Side-chain replacements in a nanobody directed at a bacterial MSMEG_0570 family protein

The target, a bacterial MSMEG_0570 family protein, has the sequence: MPDVLFDVRWPDGSTQSFYSPSLIVKDYFEAGAQYSLDDFLARTRECMTIADERVRAKYGIGCSESAMTLAGVEYGVRRFTARADAGEPDPGAGKVTVERFRSWGAPPA

The starting binder, a nanobody, has the sequence: QLQLVESGGGLVQAGGSMRLSCAASRNIIDFFIGWHRQAPGKQRELVAKIFGERISYADSVKGRFTISRDNTKNTVYLQMNSLKVEDTAVYYCAAYNISTNDEYWGQGTQVTVSS

Computed backbone of the complex, before any changes:
């Protein structure tokens, strides 16, 4: 099953890559698009649920990778929500950018 | 931070066998580990990967290559049997930490299969 990374930029400009064990993530996000923190989390939950179902259908066991990716996204969203609630400056206006998808093993762009 | 060092490459005749090793500088239990290869003029391709007990292979190497790991030695292996000339490539060990989302690569080891 093809693996894919999706590279994101958080509201403070910091970057992070997330792992998907399924290409379904490409149906939920567009490269270059911005999403609110809540929308990014909701889309990630949906596509990681489907990714887990696809891995289970193929291998007969669940996919801890989907759960770990979702946990990482939840942590990031919670962190930036807490910073906004504390009144910290947010030059990204509370948006997350999905910058690109890349194959694991492809050279960085 | 994690350092990966590949070893075991070299010249081998078609039909032969070779075992690659990837030594990690620390515990890799929470990492995806994969072997990739890049032939001259071609894009790098995933050959085999292991995470926990889940293993997968590229179709071109199924039945011939076996990935395994020894967590007590922080080492991952690629056993390559029934080697073909088209297996000639630089082989890279790579690791991805799902918890931190960090990605690490070794420097590669050359495998050359002669007819």
């Amino acid at each position: 099953m093809p693996d894919v990374l999706f590279d994101v930029r958080w509201p403070d400009g910091s970057t992070q890559s997330f792992y998907s064990p399924s290409l379904i993530v490409k149906d939920y996000f567009e490269a270059g698009a911005q999403y609110s923190l809540d929308d990014f989390l909701a889309r990630t939950r949906e596509c990681m649920t489907i990714a887990d179902e696809r891995v289970r259908a193929k291998y007969g066991i669940g996919c801890s990778e989907s759960a770990m990716t979702l946990a990482g996204v939840e942590y990031g969203v919670r962190r930036f929500t807490a910073r906004a609630d504390a009144g910290e400056p947010d030059p990204g206006a509370g948006k997350v950018t999905v910058e690109r998808f890349r194959s694991w093993g492809a050279p960085p762009a | 931070q994690l350092q990966l060092v590949e070893s075991g490459g070299g010249l081998v005749q078609a039909g032969g066998s070779m075992r690659l090793s990837c030594a990690a500088s620390r515990n890799i239990i929470d990492f995806f580990i994969g072997w990739h290869r890049q032939a001259p003029g071609k894009q790098r391709e995933l050959v085999a990967k292991i995470f926990g007990e889940r293993i997968s292979y590229a179709d071109s190497v199924k039945g011939r290559f076996t990935i395994s790991r020894d967590n007590t030695k922080n080492t991952v292996y690629l056993q390559m049997n029934s080697l073909k000339v088209e297996d000639t490539a630089v082989y890279y060990c790579a690791a991805y930490n799902i918890s931190t989302n960090d990605e690490y690569w070794g420097q590669g080891t050359q495998v050359t299969v002669s007819s």

The target site comprises strand residues (including Leu5, Gln16 to Tyr19 and Arg102), helical residues (including Tyr59, Glu65 and Met68) and loops bearing Asp3, Ile61 and Trp104. The starting nanobody cannot be placed on the target with confidence. Its numbering is sequential rather than by an antibody scheme. All structures and binding outcomes here are computed predictions, not laboratory measurements.

Trial 1. With tyrosine in place of Arg54 in the binder's CDR2, predicted affinity falls relative to the starting design. Neither version docks reliably, so contacts cannot explain the loss. The start remains the working design.

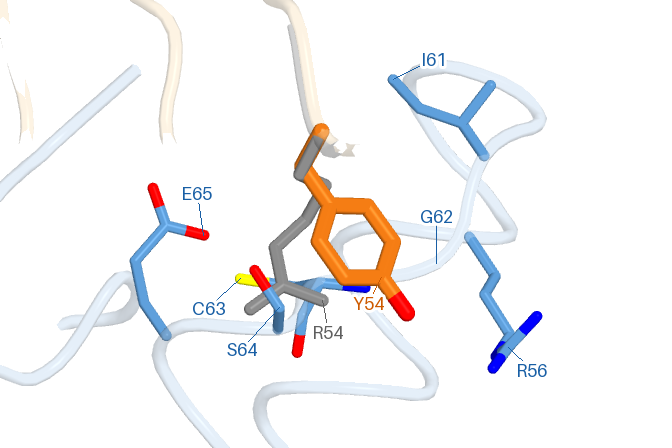
Tyrosine (orange) in place of Arg54 (gray) near target Ile61, Gly62 and Glu65 (blue), with the old binder laid onto the new pose. These views use one predicted model apiece and draw its polar contacts as dashes; some don't hold up in repeat predictions, and the text doesn't count them.

Trial 2. Histidine in place of Phe51 in CDR2 is predicted to be roughly binding-neutral. The binder's placement is still uncertain, and Phe51 stays.

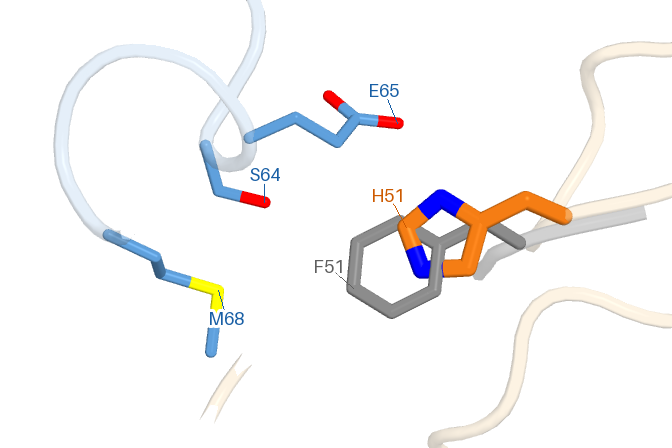
Histidine in place of Phe51, with target Ser64, Glu65 and Met68.

Trial 3. With arginine in place of Glu103 in CDR3, the modelled interaction is disfavoured. The replacement reverses a charge, but no dependable pose links this to a target residue. Glu103 is retained.

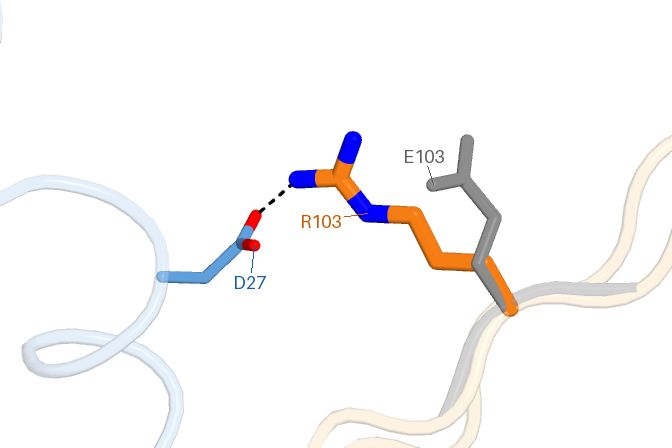
Arginine in place of Glu103 near target Asp27, with the old binder laid onto the new pose.

Trial 4. For tyrosine in place of Ile33 in CDR1, the computed outcome is essentially a draw with the working design. The complex remains ill-defined, and Ile33 stays.

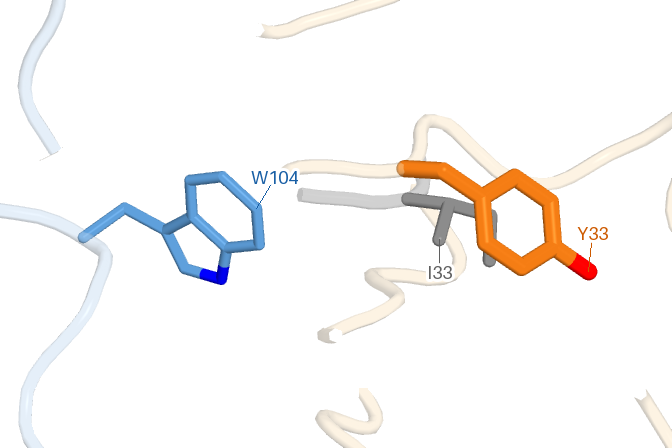
Tyrosine in place of Ile33, with target Trp104.

Trial 5. With glycine in place of Asn101 in CDR3, binding is expected to be far stronger. The binder now adopts a credible pose, although Gly101 only grazes target Ser17. The benefit may be indirect: glycine could relieve crowding or allow the loop a better conformation. This variant becomes the working design.

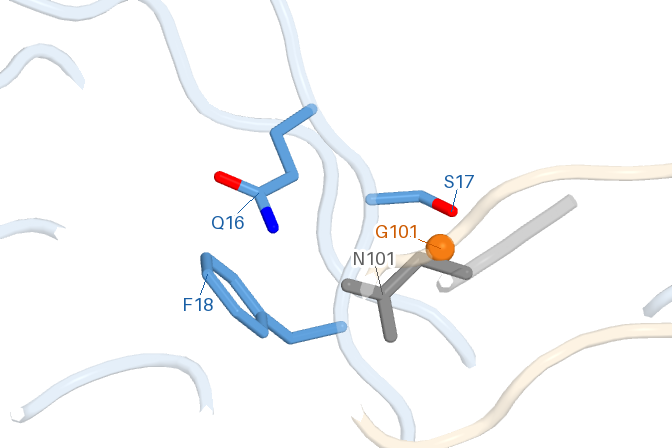
Glycine in place of Asn101, with target Gln16, Ser17 and Phe18.

Trial 6. Asparagine in place of Lys49 and threonine in place of Arg54, both in CDR2, bring a large predicted loss in complex formation. Beforehand, Lys49 forms a salt bridge with target Asp3 and rests against Trp104, while Arg54 pairs with target Glu65 and hydrogen-bonds to the Gly62 backbone. Afterwards no reliable pose remains. Removing positive charges that face acidic residues is a plausible cause, though the replacements cannot be judged separately. Both are dropped.

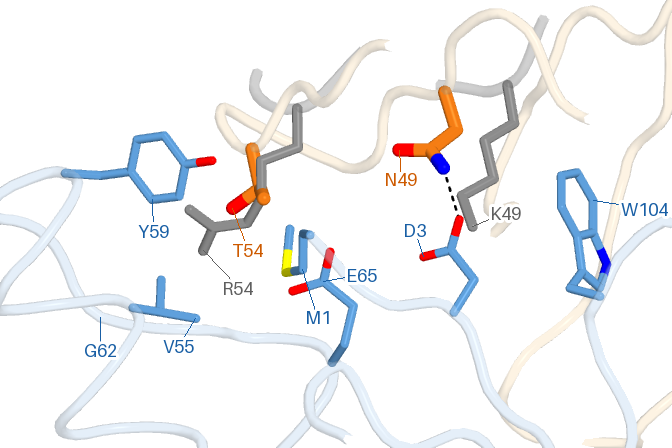
Asparagine in place of Lys49 and threonine in place of Arg54, with target Asp3, Gly62, Glu65 and Trp104.

Trial 7. As a result of phenylalanine in place of Ile98 in CDR3, much predicted affinity is lost. Either side chain meets target Tyr19, Glu65 and Met68, but nearby contacts shift. Binder Thr100 loses its backbone hydrogen bond to target Gln16, binder Tyr96 trades a hydrogen bond to Ser17 for one to the Tyr19 backbone, and binder Lys49 leans on Asp3 instead of Trp104. The larger ring may displace its neighbours. Ile98 stays.

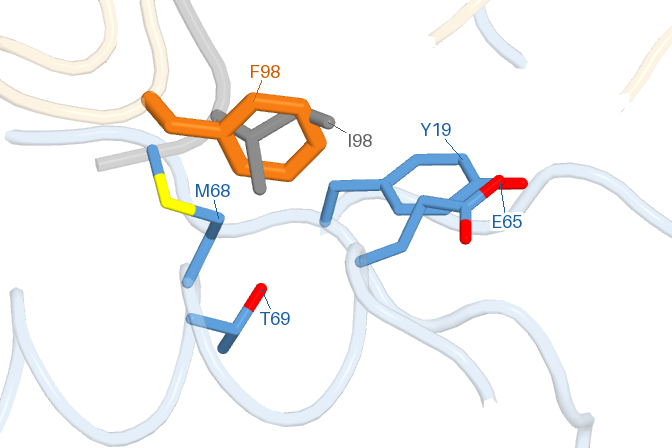
Phenylalanine in place of Ile98, with target Tyr19, Glu65 and Met68.

Trial 8. Valine in place of Phe32 in CDR1 is predicted to hinder binding severely. Phenylalanine reaches both Tyr19 and Trp104 of the target, whereas valine reaches only Trp104, with which binder Lys49 and Glu103 also lose contact. The ring appears to organise this aromatic patch, and it is kept.

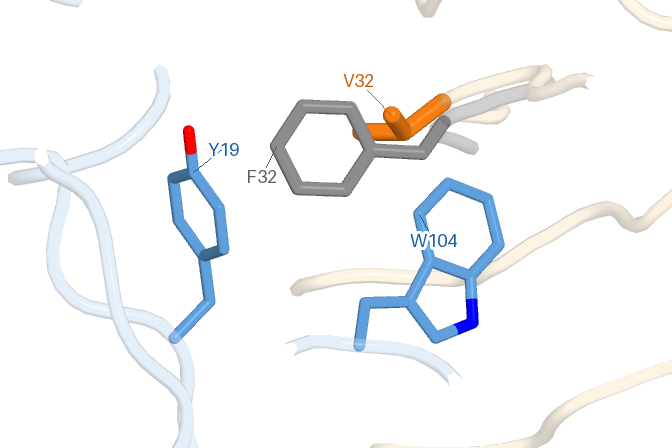
Valine in place of Phe32, with target Tyr19 and Trp104.

Trial 9. With valine in place of Phe51 in CDR2 and phenylalanine in place of Tyr96 in CDR3, the modelled interaction is favoured. Position 51 keeps target Glu65 and exchanges Met68 for Tyr19. Position 96 gives up target Tyr19 and its hydrogen bonds to Ser17, but lies against Leu5, Ser17 and Trp104. Binder Gly52 gains a backbone hydrogen bond to target Glu65, binder Glu53 meets Ile61, and binder Arg54 meets Tyr59 while releasing Gly62. A smaller residue 51 may let CDR2 settle closer, but neither replacement can be credited alone. Both enter the working design.

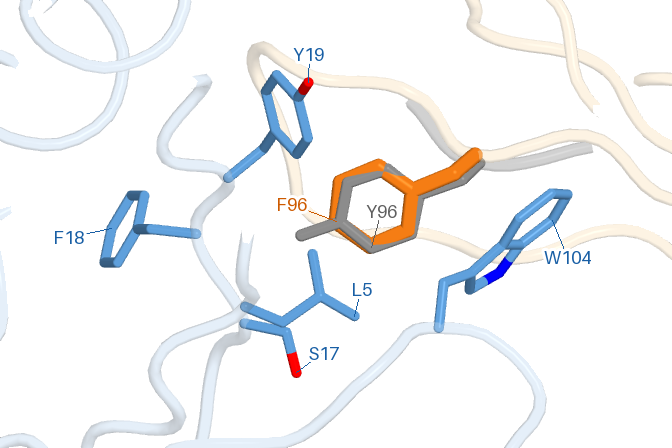
Phenylalanine in place of Tyr96, with target Leu5, Ser17, Tyr19 and Trp104.

Trial 10. For leucine in place of Ser99 in CDR3, computed binding is about level with the working design. Serine skims target Gln16, Met68 and Gly72, while leucine makes fuller contact with Met68. That added nonpolar contact seems to count for little, and Ser99 stays.

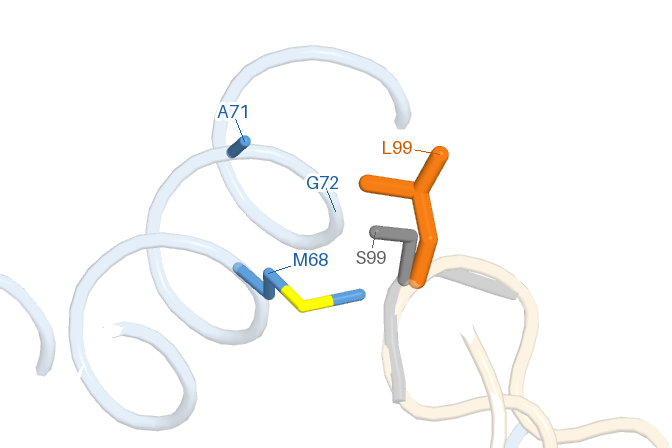
Leucine in place of Ser99, with target Met68, Ala71 and Gly72.

Trial 11. With glycine in place of Asp30 in CDR1, binding is expected to be stronger. Both residues merely brush target Met68, so the contacts do not explain the gain; removing a charge or freeing the backbone might. Gly30 is carried forward.

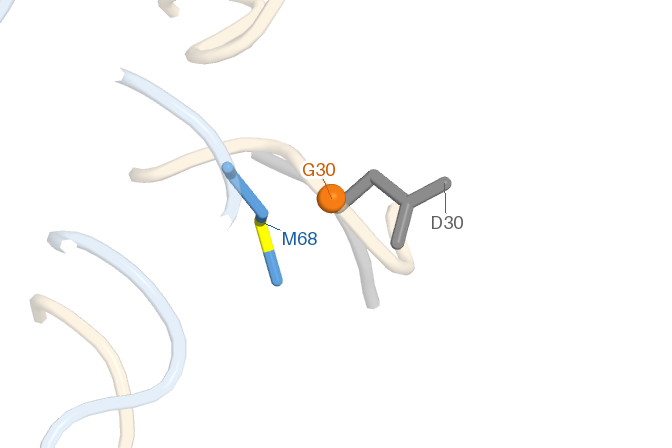
Glycine in place of Asp30, with target Met68.

Trial 12. Phenylalanine in place of Arg54 in CDR2 brings a predicted loss in complex formation. Arginine now hydrogen-bonds to target Tyr19, lies against Tyr59 and forms a salt bridge with Glu65. Phenylalanine instead nestles among target Met1, Val55, Tyr59 and Ile61. These hydrophobic contacts apparently fail to make up for the polar ones, and Arg54 is retained.

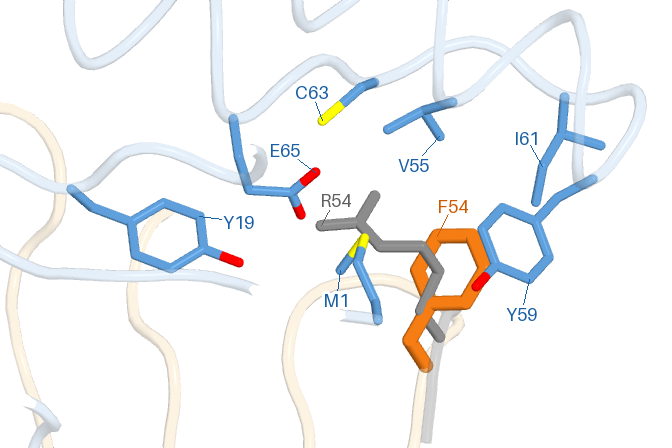
Phenylalanine in place of Arg54, with target Tyr19, Val55, Tyr59, Ile61 and Glu65.

Trial 13. As a result of tryptophan in place of Glu103 in CDR3, predicted affinity drops sharply. A salt bridge to target Arg102 and a hydrogen bond to Trp104 give way to packing against Leu5, Trp104 and Gly105. Binder Phe32 and Ile98 gain contact with target Glu65 and Tyr19, respectively, but binder Ala94 parts from Trp104 and Thr100 from Gln16. Lost charge pairing and added bulk may both contribute. Glu103 stays.

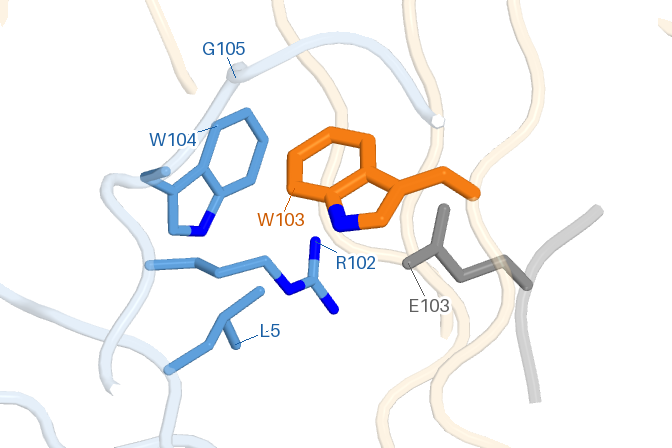
Tryptophan in place of Glu103, with target Leu5, Arg102 and Trp104.

Trial 14. Lysine in place of Gly52 in CDR2, together with leucine in place of Gly101 in CDR3, is predicted to hinder binding greatly. Lys52 exchanges a backbone hydrogen bond to target Glu65 for a salt bridge and packing there, and hydrogen-bonds to Ser64. Leu101 presses on target Ser17. Despite further gains elsewhere, binder His36 and Leu46 lose target Trp104, and binder Val51 loses Tyr19. Bulk at either position could shift the whole binder, and both glycines are kept.

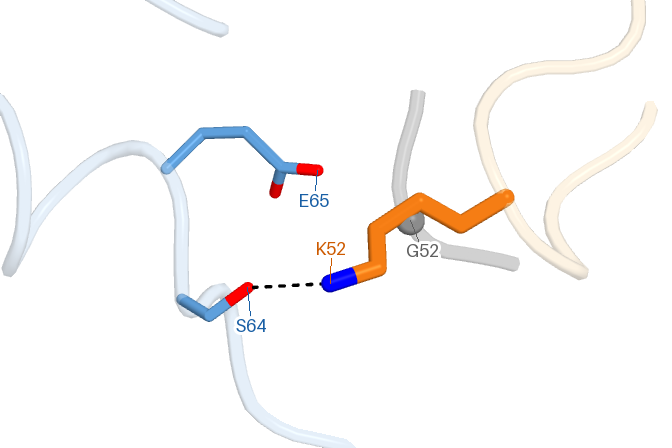
Lysine in place of Gly52, with target Ser64 and Glu65.

Trial 15. With glycine in place of Arg54 in CDR2 and valine in place of Glu103 in CDR3, the modelled interaction is strongly disfavoured. The salt-bridge partners of target Glu65 and Arg102 are removed together, and the binder no longer has a trustworthy placement. This agrees with trials 12 and 13, although each replacement's share is unknown. Neither is adopted.

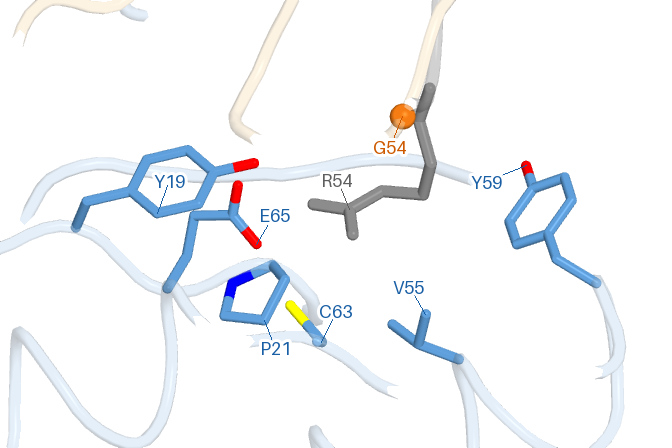
Glycine in place of Arg54, with target Tyr19, Tyr59 and Glu65.

Trial 16. For methionine in place of Lys49 in CDR2, the computed outcome against the working design is a loss. Methionine preserves the contact with target Trp104 but cannot form the salt bridge with Asp3, which suggests that the charge itself matters. Lys49 stays.

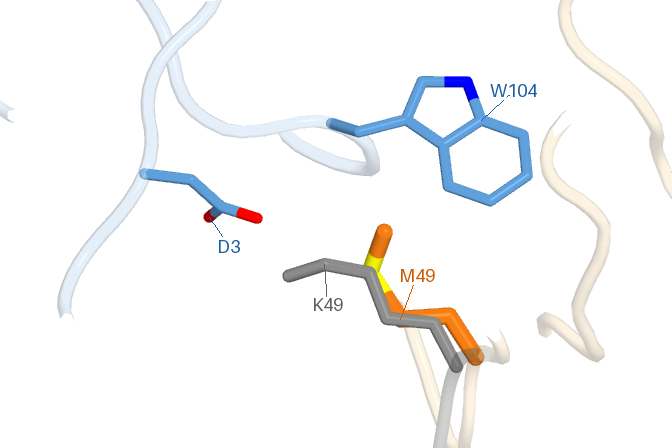
Methionine in place of Lys49, with target Asp3 and Trp104.

The best design overall is that of trial 11, carrying Gly30, Val51, Phe96 and Gly101. Its interface is modelled with confidence, and it is predicted to bind far better than the start.

Its sequence is: QLQLVESGGGLVQAGGSMRLSCAASRNIIGFFIGWHRQAPGKQRELVAKIVGERISYADSVKGRFTISRDNTKNTVYLQMNSLKVEDTAVYYCAAFNISTGDEYWGQGTQVTVSS

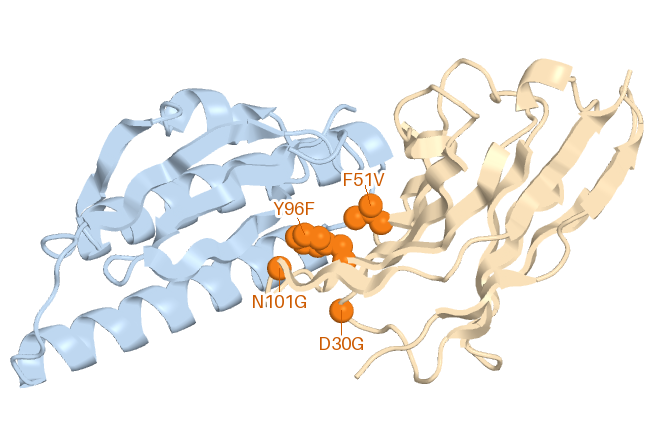
The whole final complex, with the target pale blue, the binder pale orange and side chains that differ from the start as orange spheres.

The predictions favour a binder that surrounds the target's Trp104 and Tyr19 with closely fitted side chains. Binder Phe32 spans both rings and Val51 meets Tyr19, while Phe96, Ala94 and framework residues His36 and Leu46 gather around Trp104. Complementary charges border this core: lysine at 49 for target Asp3, arginine at 54 for target Glu65 and glutamate at 103 for target Arg102. The models also prefer glycine at 30 and 101, possibly at 52 as well, and isoleucine over phenylalanine at 98. They disfavour shrinking Phe32, enlarging positions 52 and 101 together, and trading any of the salt bridges for hydrophobic contact.